The surface this nanobody covers is a patch of helices and neighbouring loops, with hydrophobic side chains in the middle and charged ones around the rim. It belongs to an ankyrin repeat domain-containing protein from an unclassified Streptomyces, and the sequence may be just one domain of that protein.

Target: MVADFSPAHQAVEMEDLDALGKLLDVGADVHEEHDGLSLLHHALDIAFNSDAECGEKQIDTVAFLLSRGADPTRRSGGGTGVSAEHMAFLADNARIFGMFAAWKREHGL

Starting nanobody: QVQLVETGGGSVQAGDSLTLSCAASERIEDFISLGWYRQVPGKEREPVAALNIKRDNTNYADSVEGRFTISRDNAKNTMYLRMSSLKPEDTAVYYCAAFTRSEDKPFSFYWGQGTQVTVSS

All structures and binding effects here are predicted, and none is measured. Residues are numbered sequentially along each chain, without an antibody numbering scheme. Every swap is made in the nanobody, on top of the current lead, and is carried forward only if the design improves on that lead.

Per the model, L34F+F107Y+F109Y probably impairs recognition of the target. In the starting design, CDR1's L34 only grazes target L90, while CDR3's F107 and F109 lie against target V82 and M87. The variant has no reliable pose. New hydroxyls may sit poorly on this greasy patch, though no swap is isolated.

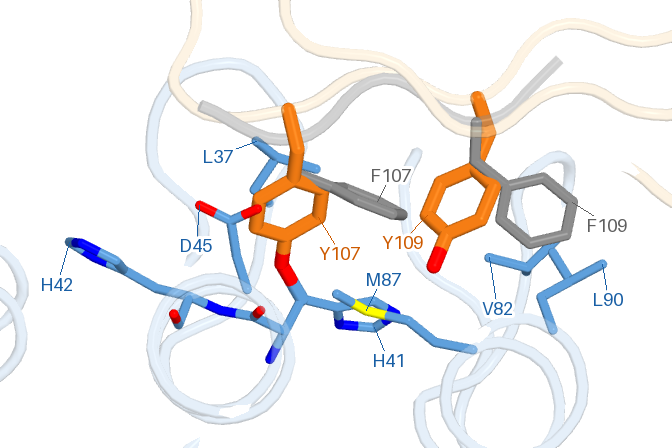
F107Y and F109Y near target V82, M87 and L90, with old side chains gray, new ones orange and target residues blue. Here and below, any dashes link polar atoms that lie close in one sampled model; the description keeps to bonds found in a majority of the models.

On this prediction, N57T+F99L+P106R would make binding much stronger. In CDR2, T57 keeps the hydrogen bond to target D92. In CDR3, L99 trades target F48 and M87 for A91 while holding L90, and R106 rests on target L37, where the proline touched V2. The backbone of neighbouring K105 gains a hydrogen bond to target N49. The loop may be better seated, but the credit is shared, and all three swaps enter the current lead.

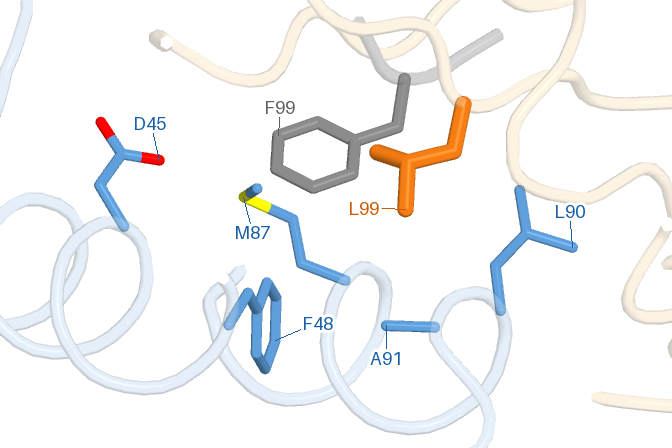
F99L among target F48, M87, L90 and A91.

With A50P+T57L+N59T, predicted binding comes out far weaker than for the current lead. In that lead's CDR2, A50 nestles against target F89 and L90, T57 bonds to target D92, and N59 makes little contact. The variant cannot be placed confidently. Leucine cannot make the threonine's hydrogen bond, and proline may distort the backbone.

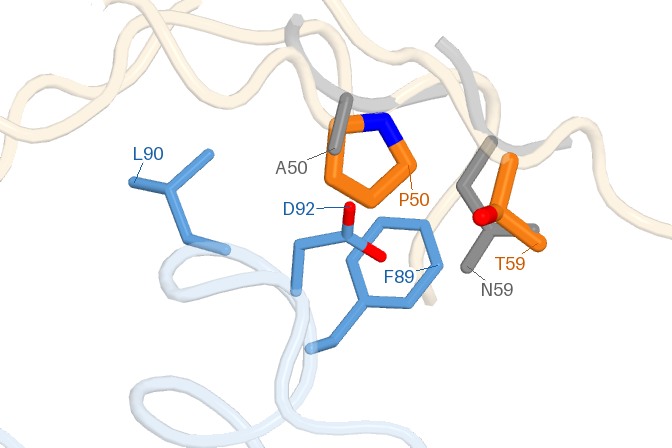
A50P and N59T, overlaid on the earlier pose, beside target F89, L90 and D92.

Against the target, F109M makes for a worse predicted binder. The phenylalanine contacts target V82, H86, M87 and L90, and methionine keeps all but M87. Despite some new contacts elsewhere, a flexible chain probably fills this site less well than a flat ring.

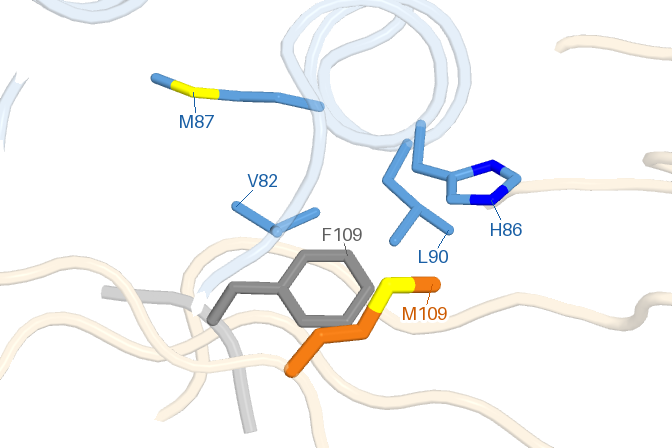
F109M against target V82, H86, M87 and L90.

Basically, R106Q pushes predicted binding sharply downward. Arginine lies on target L37, whereas glutamine merely brushes target D35 and G36. The pose shifts, and framework residues Y37 and R45 lose their hydrogen bonds to target H86. Arginine's length and positive charge may help anchor CDR3 on this acidic flank.

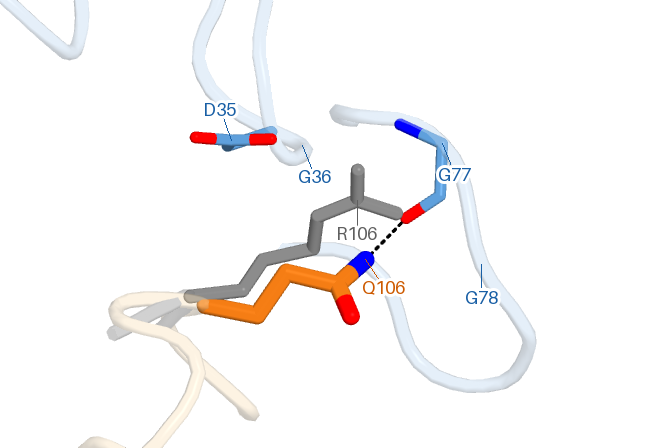
R106Q near target D35 and G36, with the old binder overlaid on the new pose.

For L99F+R101T+F107N, the model's call is worse. F99 reaches target F48 but gives up A91, and T101 loses the arginine's hydrogen bond to target N49. F107 lay across target D45, F48 and N49, with a backbone bond to D45, but asparagine holds no steady contact. The missing ring is a plausible cause, though three things change at once.

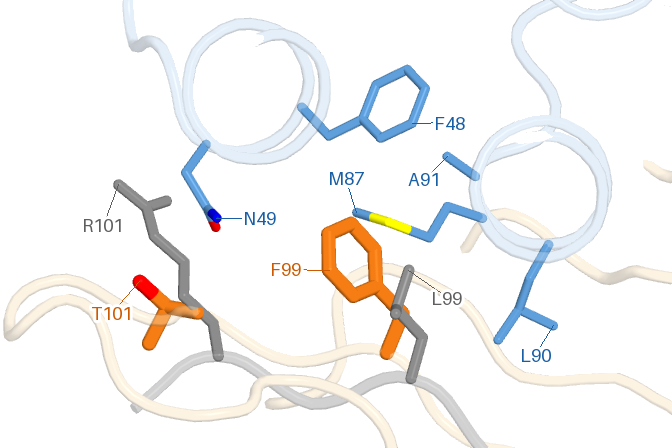
L99F and R101T near target F48, N49, L90 and A91.

Per the model, S33I+A97H+F107G probably impairs recognition severely, and no dependable pose emerges. In the current lead, CDR1's S33 bonds to the backbone of target L90, which CDR3's A97 just touches. Isolated effects are unknown, but isoleucine removes a hydroxyl, histidine adds bulk, and glycine strips away the ring that covers target F48.

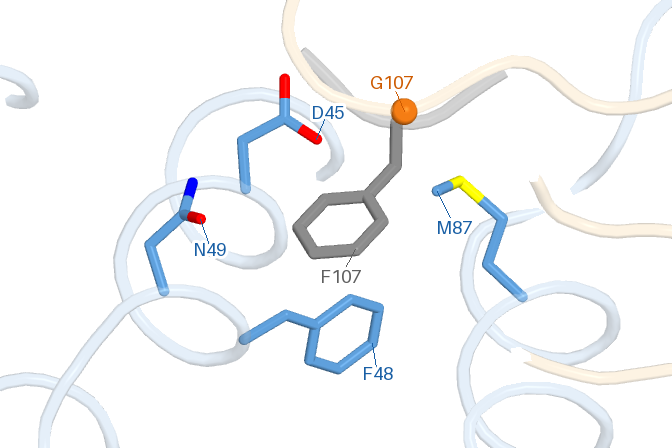
F107G, overlaid on the earlier pose, beside target D45, F48 and N49.

On this prediction, N59F+D104I+K105H would make binding much weaker. F59 turns a glancing contact into packing on target F89, A94 and F97. In CDR3, I104 loses a faint touch on target M1, and H105 bonds to the backbone of target D35 in place of the lysine's link to N49. Binder R106 leaves target L37, and F107 loses its bond to target D45. Disturbing CDR3 seems to cost more than the added packing repays.

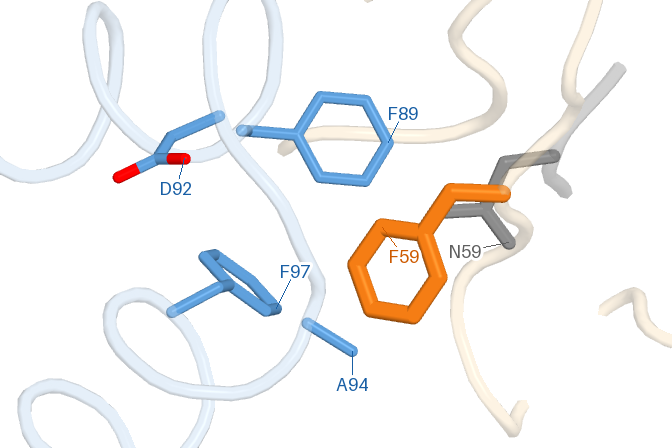
N59F beside target F89, D92, A94 and F97.

With L34Y, modelled binding comes out about equal to the current lead, so the swap is not kept. Both side chains only skim target L90, which probably explains the tolerance. Binder F107 loses its backbone bond to target D45 at no evident cost.

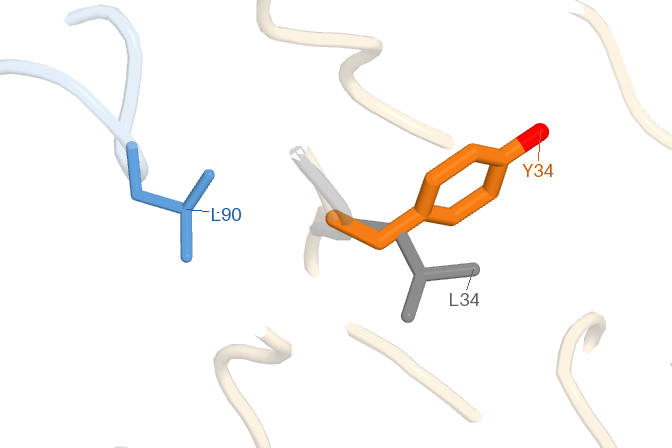
L34Y near target L90.

Against the target, L34V+K105G+F109M makes for a worse binder in the model. V34 stays marginal, G105 loses the backbone bond to target N49, and M109 keeps target V82 and L90 but drops H86 and M87. F109M is unfavorable alone, so it may account for much of this.

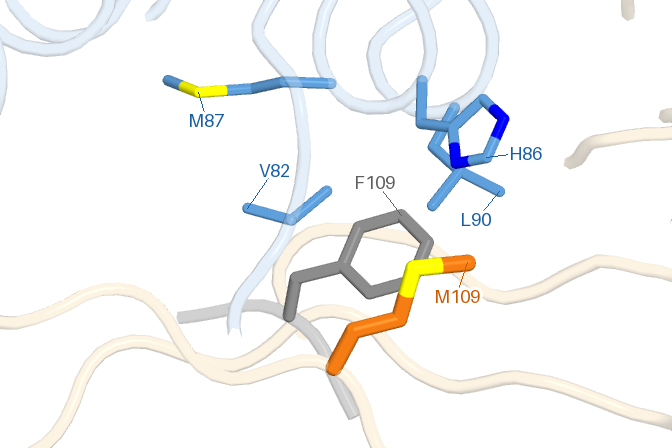
F109M with target V82, H86, M87 and L90.

Basically, S33R+G35T+F107W pushes expected binding far downward, leaving no trustworthy pose. CDR1's small S33 and G35 both sit by target L90, and F107 covers target F48. Each replacement is larger, so crowding is a reasonable guess.

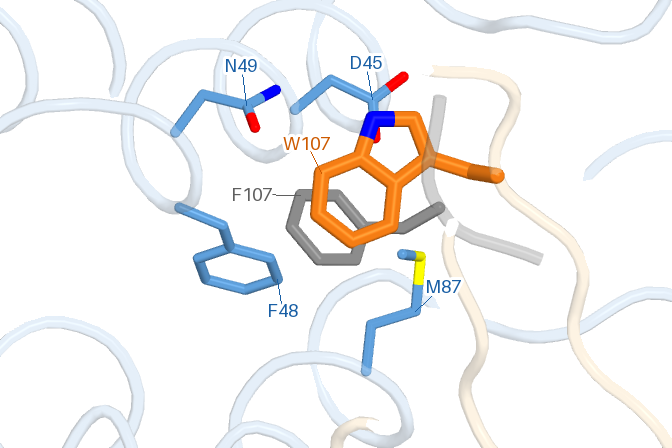
F107W, overlaid on the earlier pose, beside target D45, F48 and N49.

For S33L+K105L+F107S, the predicted call is much worse. The swaps alter the residues that bond to target L90, N49 and D45, respectively, and the model finds no convincing placement. Losing both the small polar side chain at 33 and the ring at 107 may be too much.

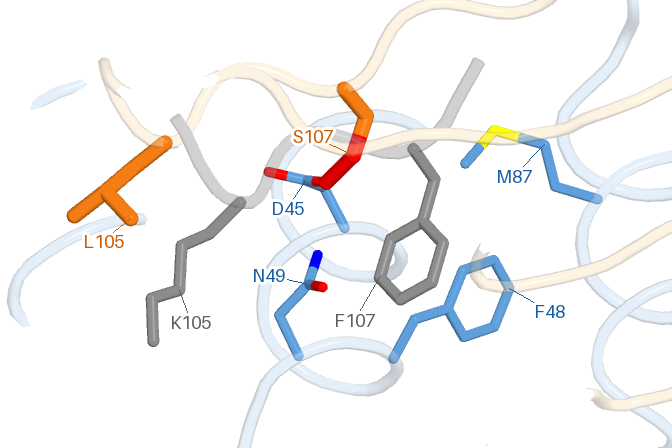
F107S and K105L near target D45, F48 and N49.

Per the model, S33T+L99Y+R106Q probably impairs recognition. T33 packs on target F48 and L90 without the serine's hydrogen bond. Y99 leaves target L90 and A91 for F48, M87 and a bond to D45, while Q106 moves from target L37 to V2. The pose shifts, as it does with R106Q alone, although the predicted loss is smaller here.

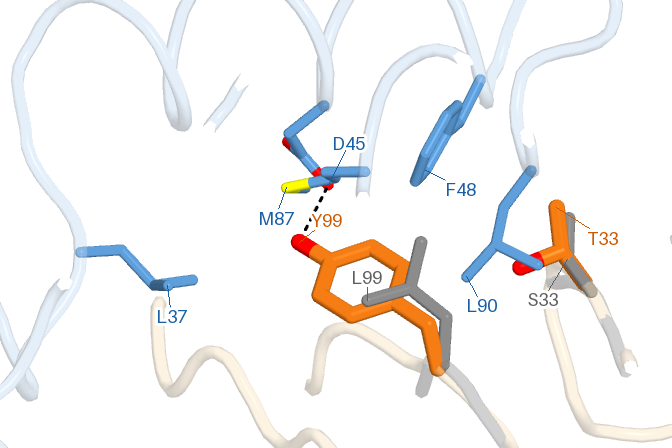
L99Y and S33T near target D45, F48, M87 and L90, with the old binder overlaid on the new pose.

On this prediction, A97W+R101L+F109M would make binding far weaker. In the current lead, A97 and F109 sit by target L90, and R101 bonds to target N49. The variant has no clear pose. F109M alone is milder, so the bulky tryptophan is a suspect.

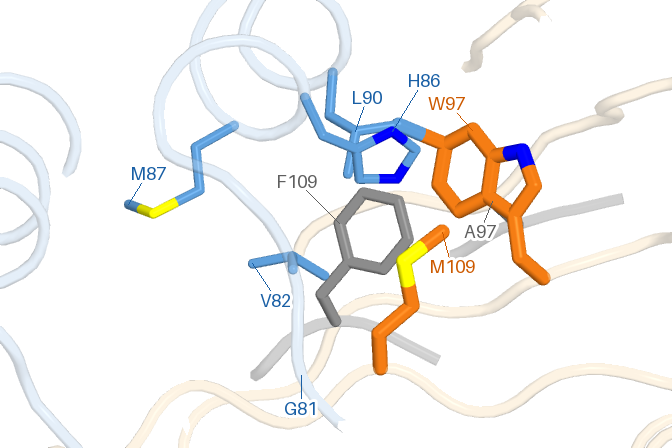
F109M and A97W near target V82, H86, M87 and L90.

With R101L alone, computed binding comes out about level with the current lead, which stays in place. Leucine gives up the hydrogen bond to target N49, while binder R55 gains one to the backbone of target D92. The arginine's bond appears dispensable.

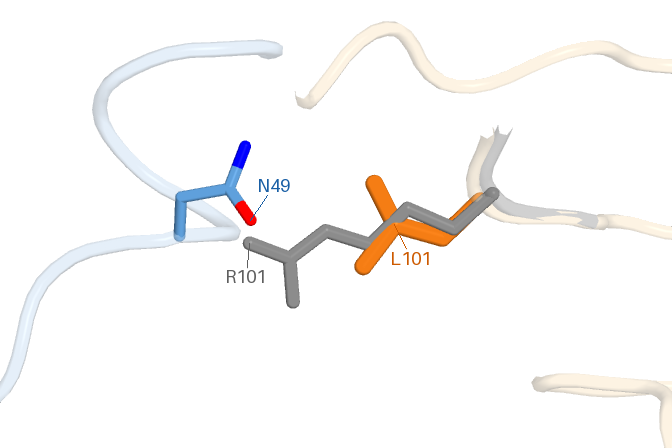
R101L beside target N49.

Against the target, I32Y makes for a much better predicted binder. This CDR1 isoleucine has no steady contact, but tyrosine reaches target A91. In CDR2, N52 gains a hydrogen bond to the backbone of target A91, and R55 gains bonds to the backbones of A91 and D92. Some of these bonds also appear in losing designs, so the ring's added packing is probably important. The swap joins the current lead.

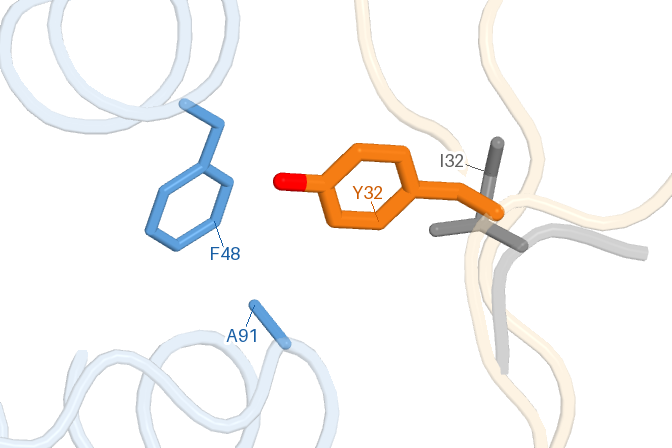
I32Y near target F48 and A91.

That makes I32Y+N57T+F99L+P106R the best design overall, with a confidently modelled interface and predicted binding far better than at the start.

Final nanobody: QVQLVETGGGSVQAGDSLTLSCAASERIEDFYSLGWYRQVPGKEREPVAALNIKRDTTNYADSVEGRFTISRDNAKNTMYLRMSSLKPEDTAVYYCAALTRSEDKRFSFYWGQGTQVTVSS

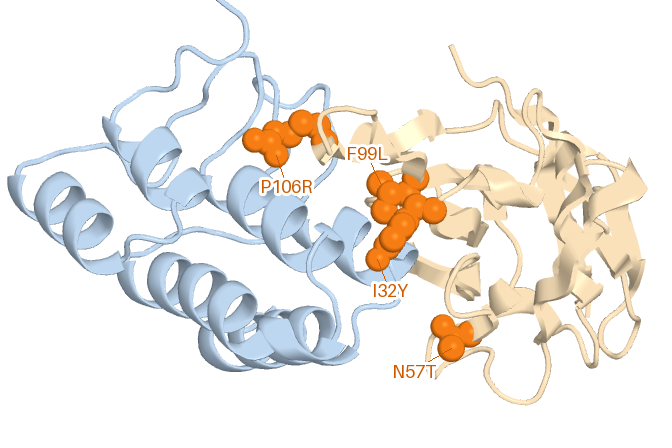
The final complex, with the target pale blue, the binder pale orange and side chains that differ from the start as orange spheres.

The predictions favor close hydrophobic cover over target F48, V82, M87, F89, L90 and A91. On the binder, that means phenylalanine at 107 and 109, tyrosine at 32, and leucine at 99 in the combination tested, supported by framework Y37, P47 and W111. Every design that replaces F107 or F109 fares worse, though only F109 is tested alone.

Around the rim, they favor polar partners. Binder R106 lies on target L37 and, in the final model, forms a salt bridge with target D45. Binder R55 and T57 engage target D92, and binder E44 pairs with target R75. Binder S33, Y37 and N52 hydrogen-bond to the target's backbone.

Binder positions 34 and 101 each tolerate a swap without gaining from it. The predictions discourage methionine at 109, glutamine at 106 and, on evidence from combined swaps only, enlarging the small binder residues at 33, 35, 50 and 97 that sit beside target L90.